Designing a nanobody against a Lahexavirus thioredoxin domain

An exposed tryptophan, a few greasy side chains and stretches of open backbone pose a mixed chemical problem: a binder must cover nonpolar surface while offering hydrogen bonds to the polar groups it buries. Here that site belongs to a thioredoxin domain-containing protein from Lahexavirus, and the binder is a nanobody. Every structure and binding effect below is computed rather than measured.

Target: MTNVKFFTAAWCVNCKNIKPVVEQYANVEYVDIDTEAGMEAASKLGIRGIPTLVKEDGEKISGANIHKVKEFLGVM

Starting nanobody: QVQLVESGGGLVQAGGSLRLSCTASGYTDSGVRMAWYRQAPGKERELVAAIIDDGPTTYADSVKGRFTISRDNTKNTVSLQMDSLKPEDTAVYYCNASMDDYEDLMEFIFWGQGTQVTVSS

The two are predicted to dock like this:
Amino acid sequence: MTNVKFFTAAWCVNCKNIKPVVEQYANVEYVDIDTEAGMEAASKLGIRGIPTLVKEDGEKISGANIHKVKEFLGVM
Amino acid sequence: QVQLVESGGGLVQAGGSLRLSCTASGYTDSGVRMAWYRQAPGKERELVAAIIDDGPTTYADSVKGRFTISRDNTKNTVSLQMDSLKPEDTAVYYCNASMDDYEDLMEFIFWGQGTQVTVSS
Repeated sequence: MTNVKFFTAAWCVNCKNIKPVVEQYANVEYVDIDTEAGMEAASKLGIRGIPTLVKEDGEKISGANIHKVKEFLGVM
Repeated sequence: QVQLVESGGGLVQAGGSLRLSCTASGYTDSGVRMAWYRQAPGKERELVAAIIDDGPTTYADSVKGRFTISRDNTKNTVSLQMDSLKPEDTAVYYCNASMDDYEDLMEFIFWGQGTQVTVSS
């Protein structure tokens, strides 16, 4: 299973919408952008929005399009 | 582009009040969350108060009953009324906004530069 960092926040509806799919197909490390550590990690990677998924090799995708998220995770 | 401009910080005696204001330029859509965070020296940044559109509000337990967040959507402005201030409220206060991107189904996150609040005993 793919390992991903999932940049998110509790108030993010789009993040909530993809969470079940991401958890089904990947091992998830959550990065809460409402924390200083999460905000710093996002800044270092040039992440300006959520949800954003980052693979171990640095490949990333942003947004809550389920089709694109599944393709990113190798399901489609 | 969204820019956040903060004002209202300063030095105040314990028990006093301050009103912070933050105006978002370039904002056009609903669904925007606006919030105040603060960071004291040697501590992590923490949420103080948030408001989604003109509806739900959230407050940190440490400020409930003393701080009030309000929003004027006609001016894209969020305010934080801070009453009964304590020395432990001393921090840099940051305005934060999220903007919906309906095409990409994501939230863009913007931060202000911060404004210093110092509460002397």

Residues are numbered sequentially along each chain, not by an antibody scheme. In the starting model, the nanobody's third binding loop, CDR3, makes backbone-to-backbone hydrogen bonds from Leu105, Glu107 and Ile109 to target Ala64, Ile50 and Arg48, respectively. Nanobody Arg33, Ser98, Glu107 and Ile109 surround target Trp11, while the framework meets target Asp34, Glu36 and Met39. All substitutions are in the nanobody, and each variant is built from and compared with the best design so far.

1. Q: What happens with Arg33 to Thr in CDR1, plus Glu107 to Tyr and Ile109 to Phe in CDR3?

A: Predicted binding is greatly reduced. All three original side chains touch target Trp11, and the variant cannot be placed reliably. Shortening one while adding rings at the others may spoil that fit, though no single substitution can be blamed.

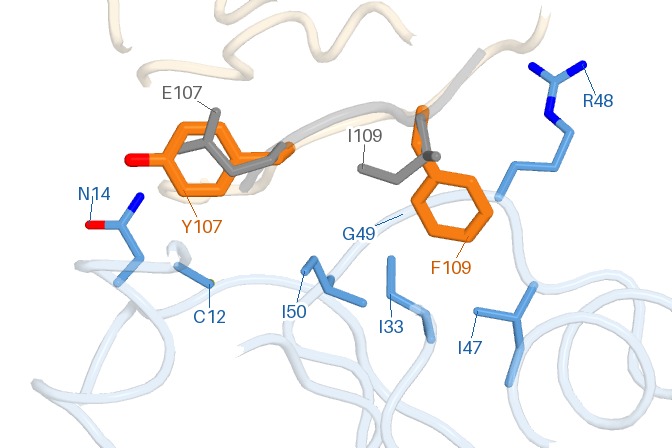
Ile109 to Phe and Glu107 to Tyr, with old side chains gray, new ones orange, and target residues including Asn14, Ile33 and Ile50 blue. Only one of the repeated predictions is pictured each time, with dashes for its possible hydrogen bonds; a bond that most other predictions lack is treated as absent in the text.

2. Q: How do Asp104 to Asn, Leu105 to Gln and Ile109 to Arg fare in CDR3?

A: The predicted effect is strongly negative, and no dependable complex emerges. Leu105 originally rests on target Ala64, and Ile109 on target Trp11, Ile33 and Ile50. Polar or charged replacements probably suit these nonpolar partners poorly.

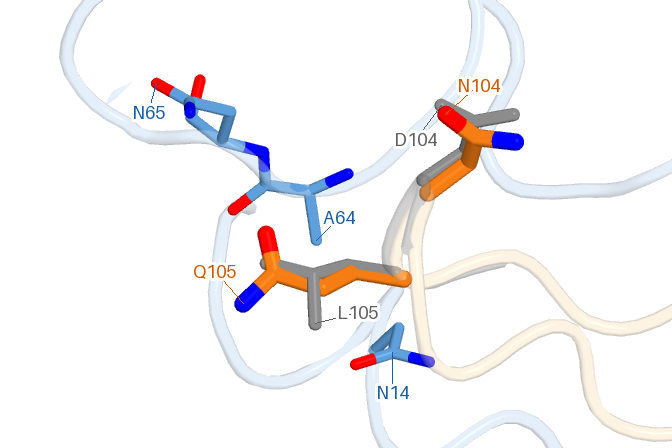
Leu105 to Gln and Asp104 to Asn, with target Asn14, Ala64 and Asn65.

3. Q: What about Leu105 to Arg with Phe108 to Leu?

A: Predicted binding is essentially unchanged. Arg105 keeps the backbone hydrogen bonds to target Asn14 and Ala64 and still lies against the alanine, perhaps using its hydrocarbon stem. Leu108 only grazes target Arg48, where phenylalanine rested. The starting design stays.

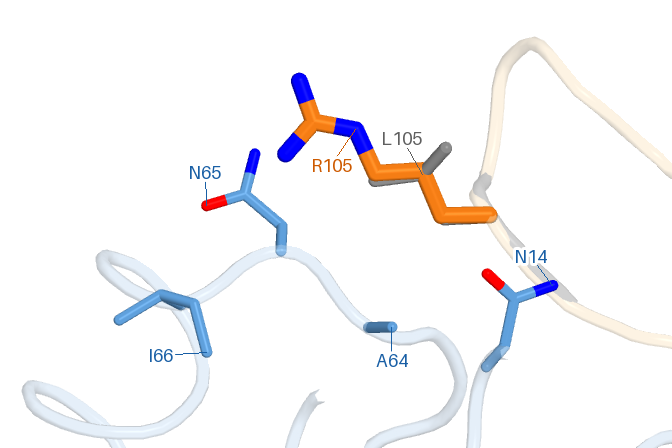
Leu105 to Arg, with target Asn14, Ala64 and Asn65.

4. Q: What follows from Asp104 to Gly and Leu105 to Ala?

A: This variant is predicted to bind far more weakly, and its placement is uncertain. Alanine offers target Ala64 less surface than leucine does, and glycine may loosen the loop. Either could contribute.

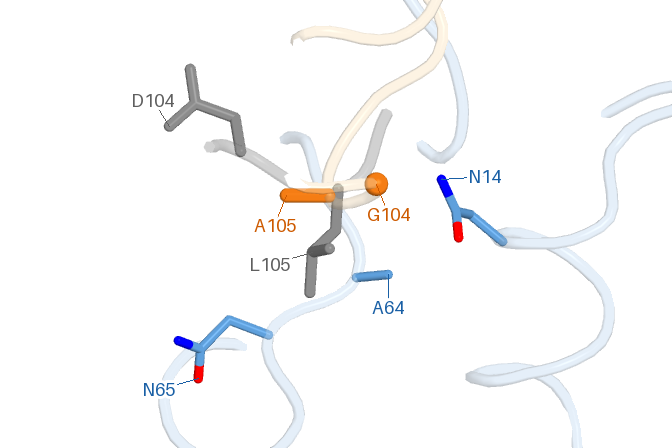
Leu105 to Ala and Asp104 to Gly, with target Asn14 and Ala64.

5. Q: What does Met106 to Ile do in CDR3?

A: The predicted effect is neutral. Isoleucine, also nonpolar, keeps methionine's contacts with target Gly49 and Ser62 and adds Gly63, while nanobody Asp100 gains a hydrogen bond to target Asn14. These extras bring no evident advantage, and methionine stays.

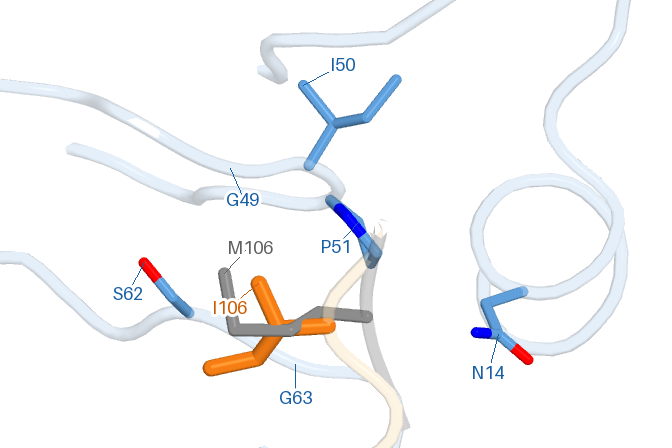
Met106 to Ile, with target Gly49, Ser62 and Gly63.

6. Q: How do Arg33 to Ser, Ser98 to Asp and Ile109 to Phe behave together?

A: Predicted binding is sharply reduced, leaving no trustworthy arrangement to inspect. All three positions border target Trp11. Lost coverage at 33, a charge at 98 or extra bulk at 109 could each disturb its surroundings.

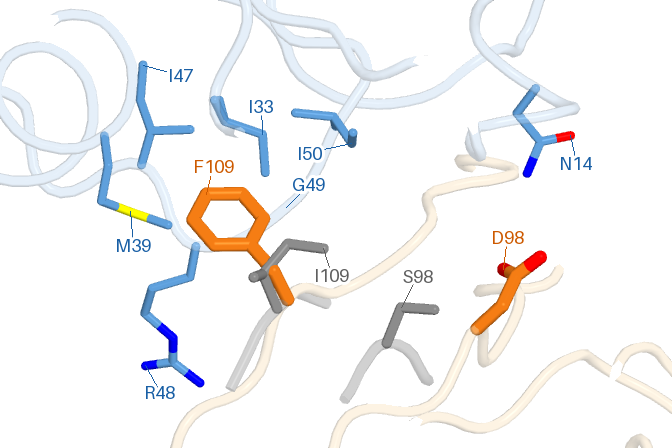
Ile109 to Phe and Ser98 to Asp, with target Ile33, Met39 and Ile50.

7. Q: What is the effect of Asp104 to Tyr alone?

A: Predicted binding is improved, making this the best design so far. Both side chains merely brush target Gly63 and Ala64, so local contacts do not explain the gain. Elsewhere, nanobody Val32 meets target Trp11 as Ile109 leaves it, and the framework shifts its contacts around target Asp34, Glu36 and Met39. Tyrosine may act indirectly, through how the loop sits.

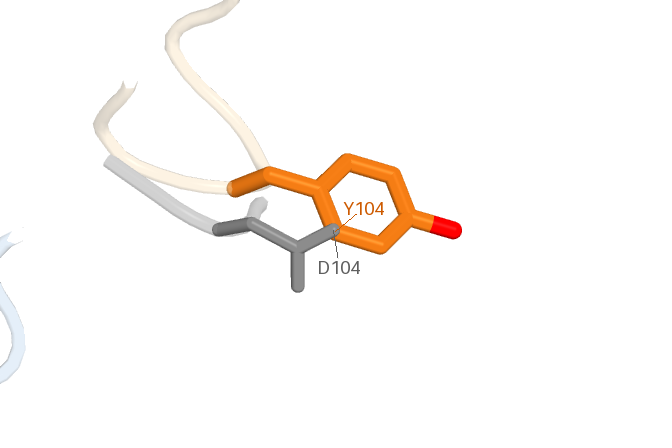
Asp104 to Tyr, with no target residue close enough to be drawn.

8. Q: What comes of Arg33 to Lys, Glu107 to Val and, in CDR2, Ile52 to Met?

A: The variant is predicted to bind more tightly, and all three substitutions carry forward. Each position still touches target Trp11, and Lys33 preserves the salt bridge that arginine now makes with target Asp34. Val107 gives up the hydrogen bond to target Asn14 but keeps its backbone bond to target Ile50. A nonpolar neighbor may suit the tryptophan better than glutamate, although the credit cannot be divided.

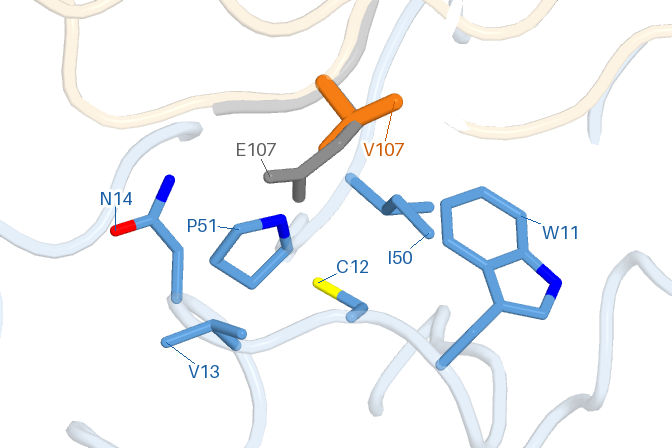
Glu107 to Val, with target Trp11, Asn14 and Ile50.

9. Q: What about Thr58 to Asn in CDR2 with Phe108 to Trp in CDR3?

A: The predicted effect is positive, and both join the best design so far. Position 58 has no lasting target contact before or after. Trp108 lies against target Arg48 as phenylalanine did. Its larger, electron-rich ring may be a better partner for arginine, but that substitution is not isolated here.

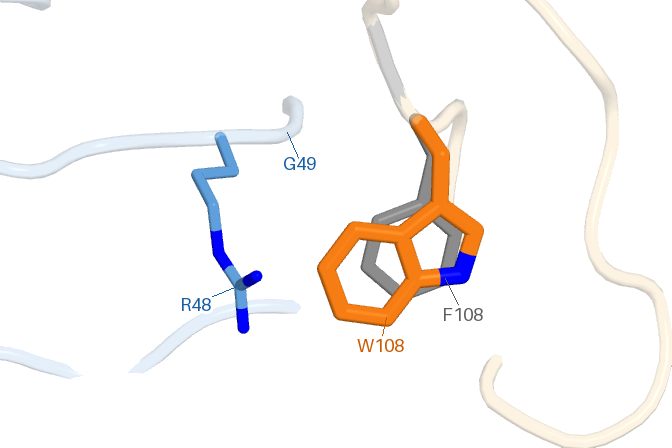
Phe108 to Trp, with target Arg48 and Gly49.

10. Q: How does Met106 to Ile fare in this new setting?

A: Predicted binding stays about the same. Isoleucine again adds target Gly63 to methionine's contacts, and nanobody Trp108 now reaches target Gly49. Either nonpolar side chain seems adequate, and methionine is retained.

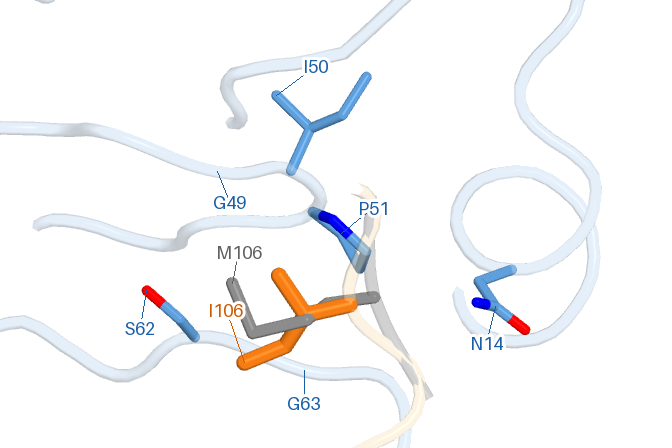
Met106 to Ile, with target Gly49, Pro51, Ser62 and Gly63.

11. Q: What happens with Leu105 to Phe, Met106 to Gly and Ile109 to Asn?

A: Much weaker binding is predicted, with no reliable placement. Glycine removes the side chain that covered target Gly49 and Ser62, asparagine replaces the nonpolar partner of target Ile33, and phenylalanine adds bulk where leucine met target Ala64. Any of these might unseat the loop.

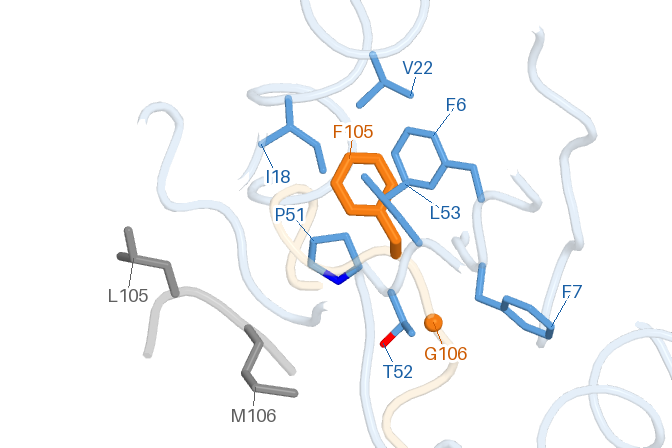
Leu105 to Phe and Met106 to Gly, with the variant laid onto the earlier design's pose and target Pro51, Thr52 and Leu53 among the residues drawn.

12. Q: What does Asp54 to Tyr do in CDR2?

A: Predicted binding is unchanged, and the substitution is not kept. Neither residue engages the target consistently, which probably explains why trading a charge for a ring matters so little.

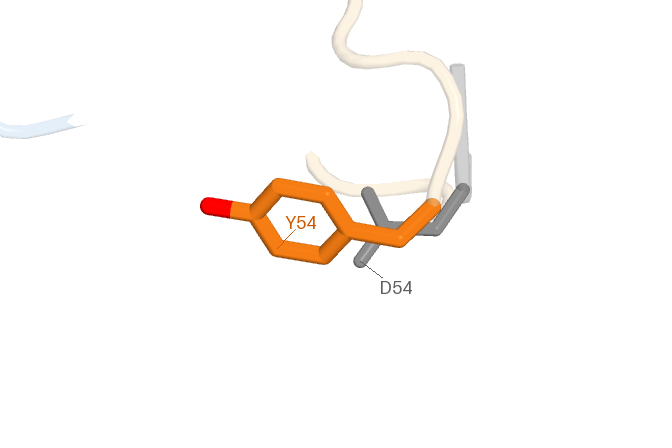
Asp54 to Tyr, with no target residue near enough to be drawn.

13. Q: How does Asp29 to Phe in CDR1 combine with Met106 to Ile?

A: The predicted effect is negligible, so neither is adopted. Position 29 finds no stable target partner either way, while Ile106 covers target Gly49 and Ser62, as methionine does, plus Gly63.

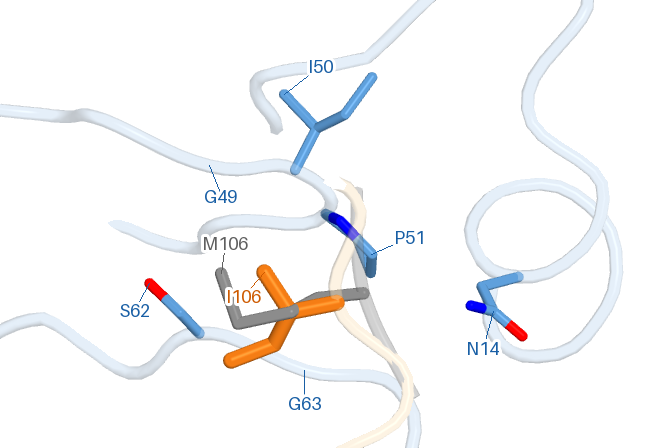
Met106 to Ile, with target Gly49, Ile50, Ser62 and Gly63.

14. Q: What follows from Lys33 to Val, Ser98 to Ile and Val107 to Ile?

A: Predicted binding is heavily reduced, and the geometry of the complex is uncertain. Valine cannot make lysine's salt bridge to target Asp34, and larger branched side chains at 98 and 107 may crowd target Trp11.

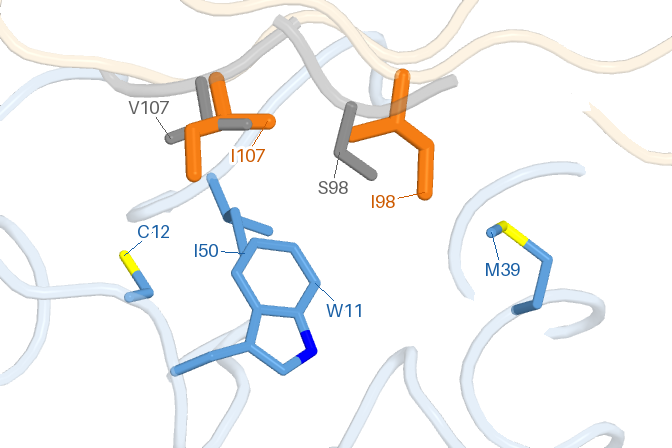
Val107 to Ile and Ser98 to Ile, with target Trp11, Cys12 and Ile50.

15. Q: What about Val107 to Asp with Ile109 to Trp?

A: The pair is predicted to bind more weakly. Asp107 restores a hydrogen bond to target Asn14, and Trp109 spreads beyond target Ile33 to neighbors including Met39, Ile47 and Ile50. However, nanobody Tyr37 and Glu44 lose their packing against target Met39 and Glu36. The big ring may displace the framework, or burying aspartate beside target Trp11 may be costly.

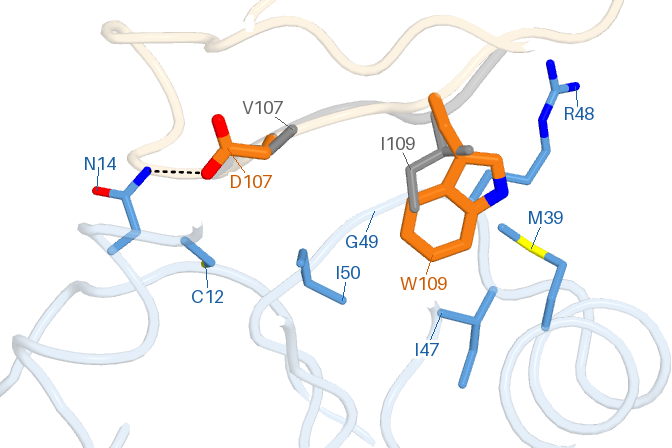
Ile109 to Trp and Val107 to Asp, with target Asn14, Met39, Ile47 and Ile50.

16. Q: What does Val107 to Ile do alone?

A: The predicted effect is negative. Isoleucine keeps valine's contacts and also presses against target Ile50. The framework rearranges, with Tyr37 leaving target Met39 and Glu44 moving from target Glu36 toward the similarly charged Glu40. Even one extra carbon may change how the nanobody sits.

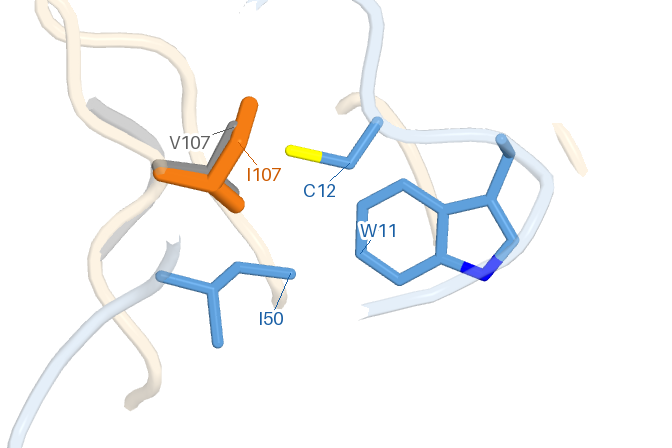
Val107 to Ile, with target Trp11, Cys12 and Ile50.

17. Q: What is the effect of Ile109 to Asn alone?

A: The variant is predicted to bind far more weakly. The backbone hydrogen bond to target Arg48 survives, but packing against target Ile33 disappears. Since asparagine is similar in size, the loss of nonpolar character is the likely cause.

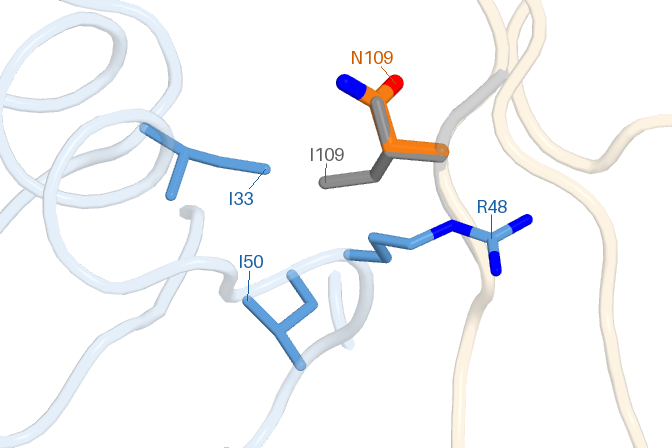
Ile109 to Asn, with target Ile33, Arg48 and Ile50.

18. Q: How do Val32 to Leu in CDR1, Tyr104 to Ser and Ile109 to Thr fare?

A: The predicted effect is strongly negative, with no convincing bound structure. The variant enlarges a neighbor of target Trp11, removes the favorable tyrosine and makes the partner of target Ile33 more polar. Each could play a part.

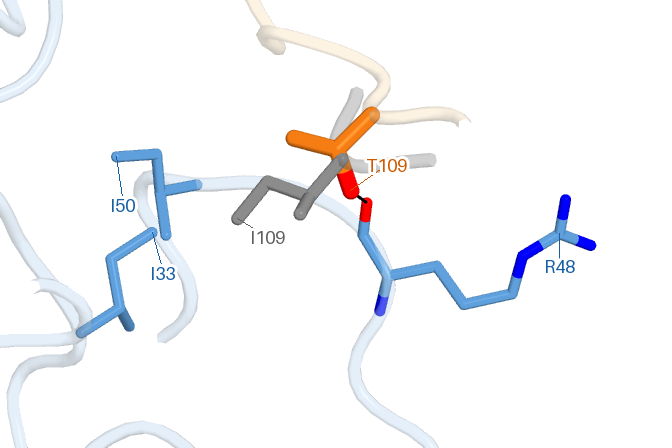
Ile109 to Thr, with target Ile33, Arg48 and Ile50.

19. Q: What happens with Asp100 to Leu and Met106 to Ile in CDR3?

A: Predicted binding is about the same, and neither is kept. Leu100 skims target Asn14, where aspartate had no persistent contact. Ile106 adds target Gly63 and nanobody Trp108 reaches target Gly49, again without apparent benefit.

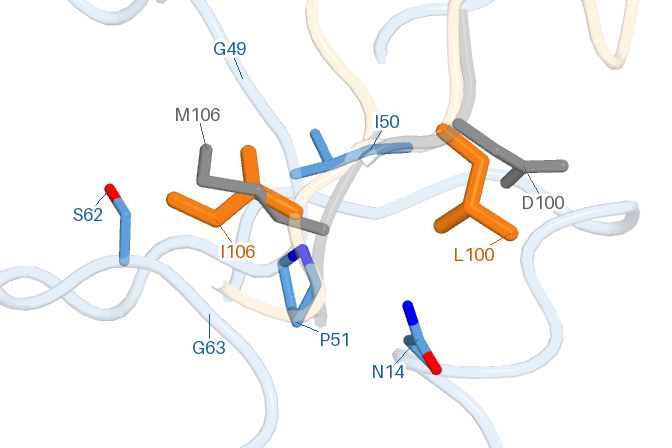
Met106 to Ile and Asp100 to Leu, with target Asn14, Gly49, Ser62 and Gly63.

The best design overall is variant 9, which carries Arg33 to Lys, Ile52 to Met, Thr58 to Asn, Asp104 to Tyr, Glu107 to Val and Phe108 to Trp. It is predicted to bind far more tightly than the starting nanobody, with a confidently modelled interface.

Final nanobody: QVQLVESGGGLVQAGGSLRLSCTASGYTDSGVKMAWYRQAPGKERELVAAIMDDGPTNYADSVKGRFTISRDNTKNTVSLQMDSLKPEDTAVYYCNASMDDYEYLMVWIFWGQGTQVTVSS

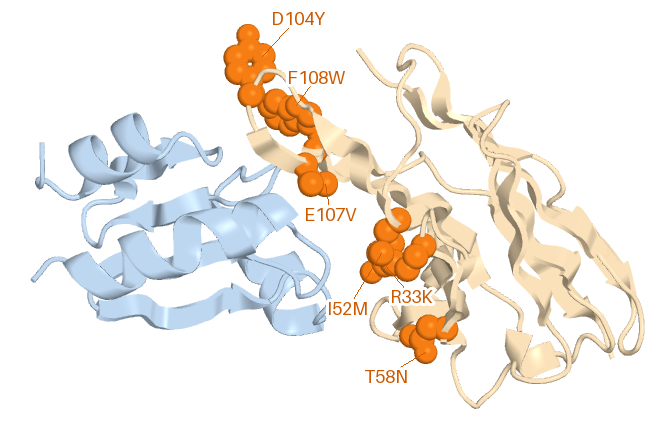
The final complex, with the target pale blue, the nanobody pale orange and side chains that differ from the start as orange spheres.

For this target, the predictions favor a CDR3 whose backbone at 105, 107 and 109 pairs with target Ala64, Ile50 and Arg48. The clearest side-chain preference is nonpolar Ile109 against target Ile33: every variant replacing it fares worse, though only asparagine is tested alone. Around target Trp11, the favored design sets compact Val107 alongside Val32, Lys33, Met52 and Ser98, with the lysine's positive charge meeting target Asp34. Framework Tyr37 and Trp111 cover target Met39.

The predictions also favor nanobody Tyr104, despite its slight contact, and Trp108 against target Arg48, tested only together with Asn58. Position 105 appears to accept leucine or arginine, and 106 methionine or isoleucine. They argue against a polar side chain at 109, extra bulk at 107, and trimming 104 and 105 together. Added contacts alone are a poor guide here, since several variants gain them with no improvement in predicted binding.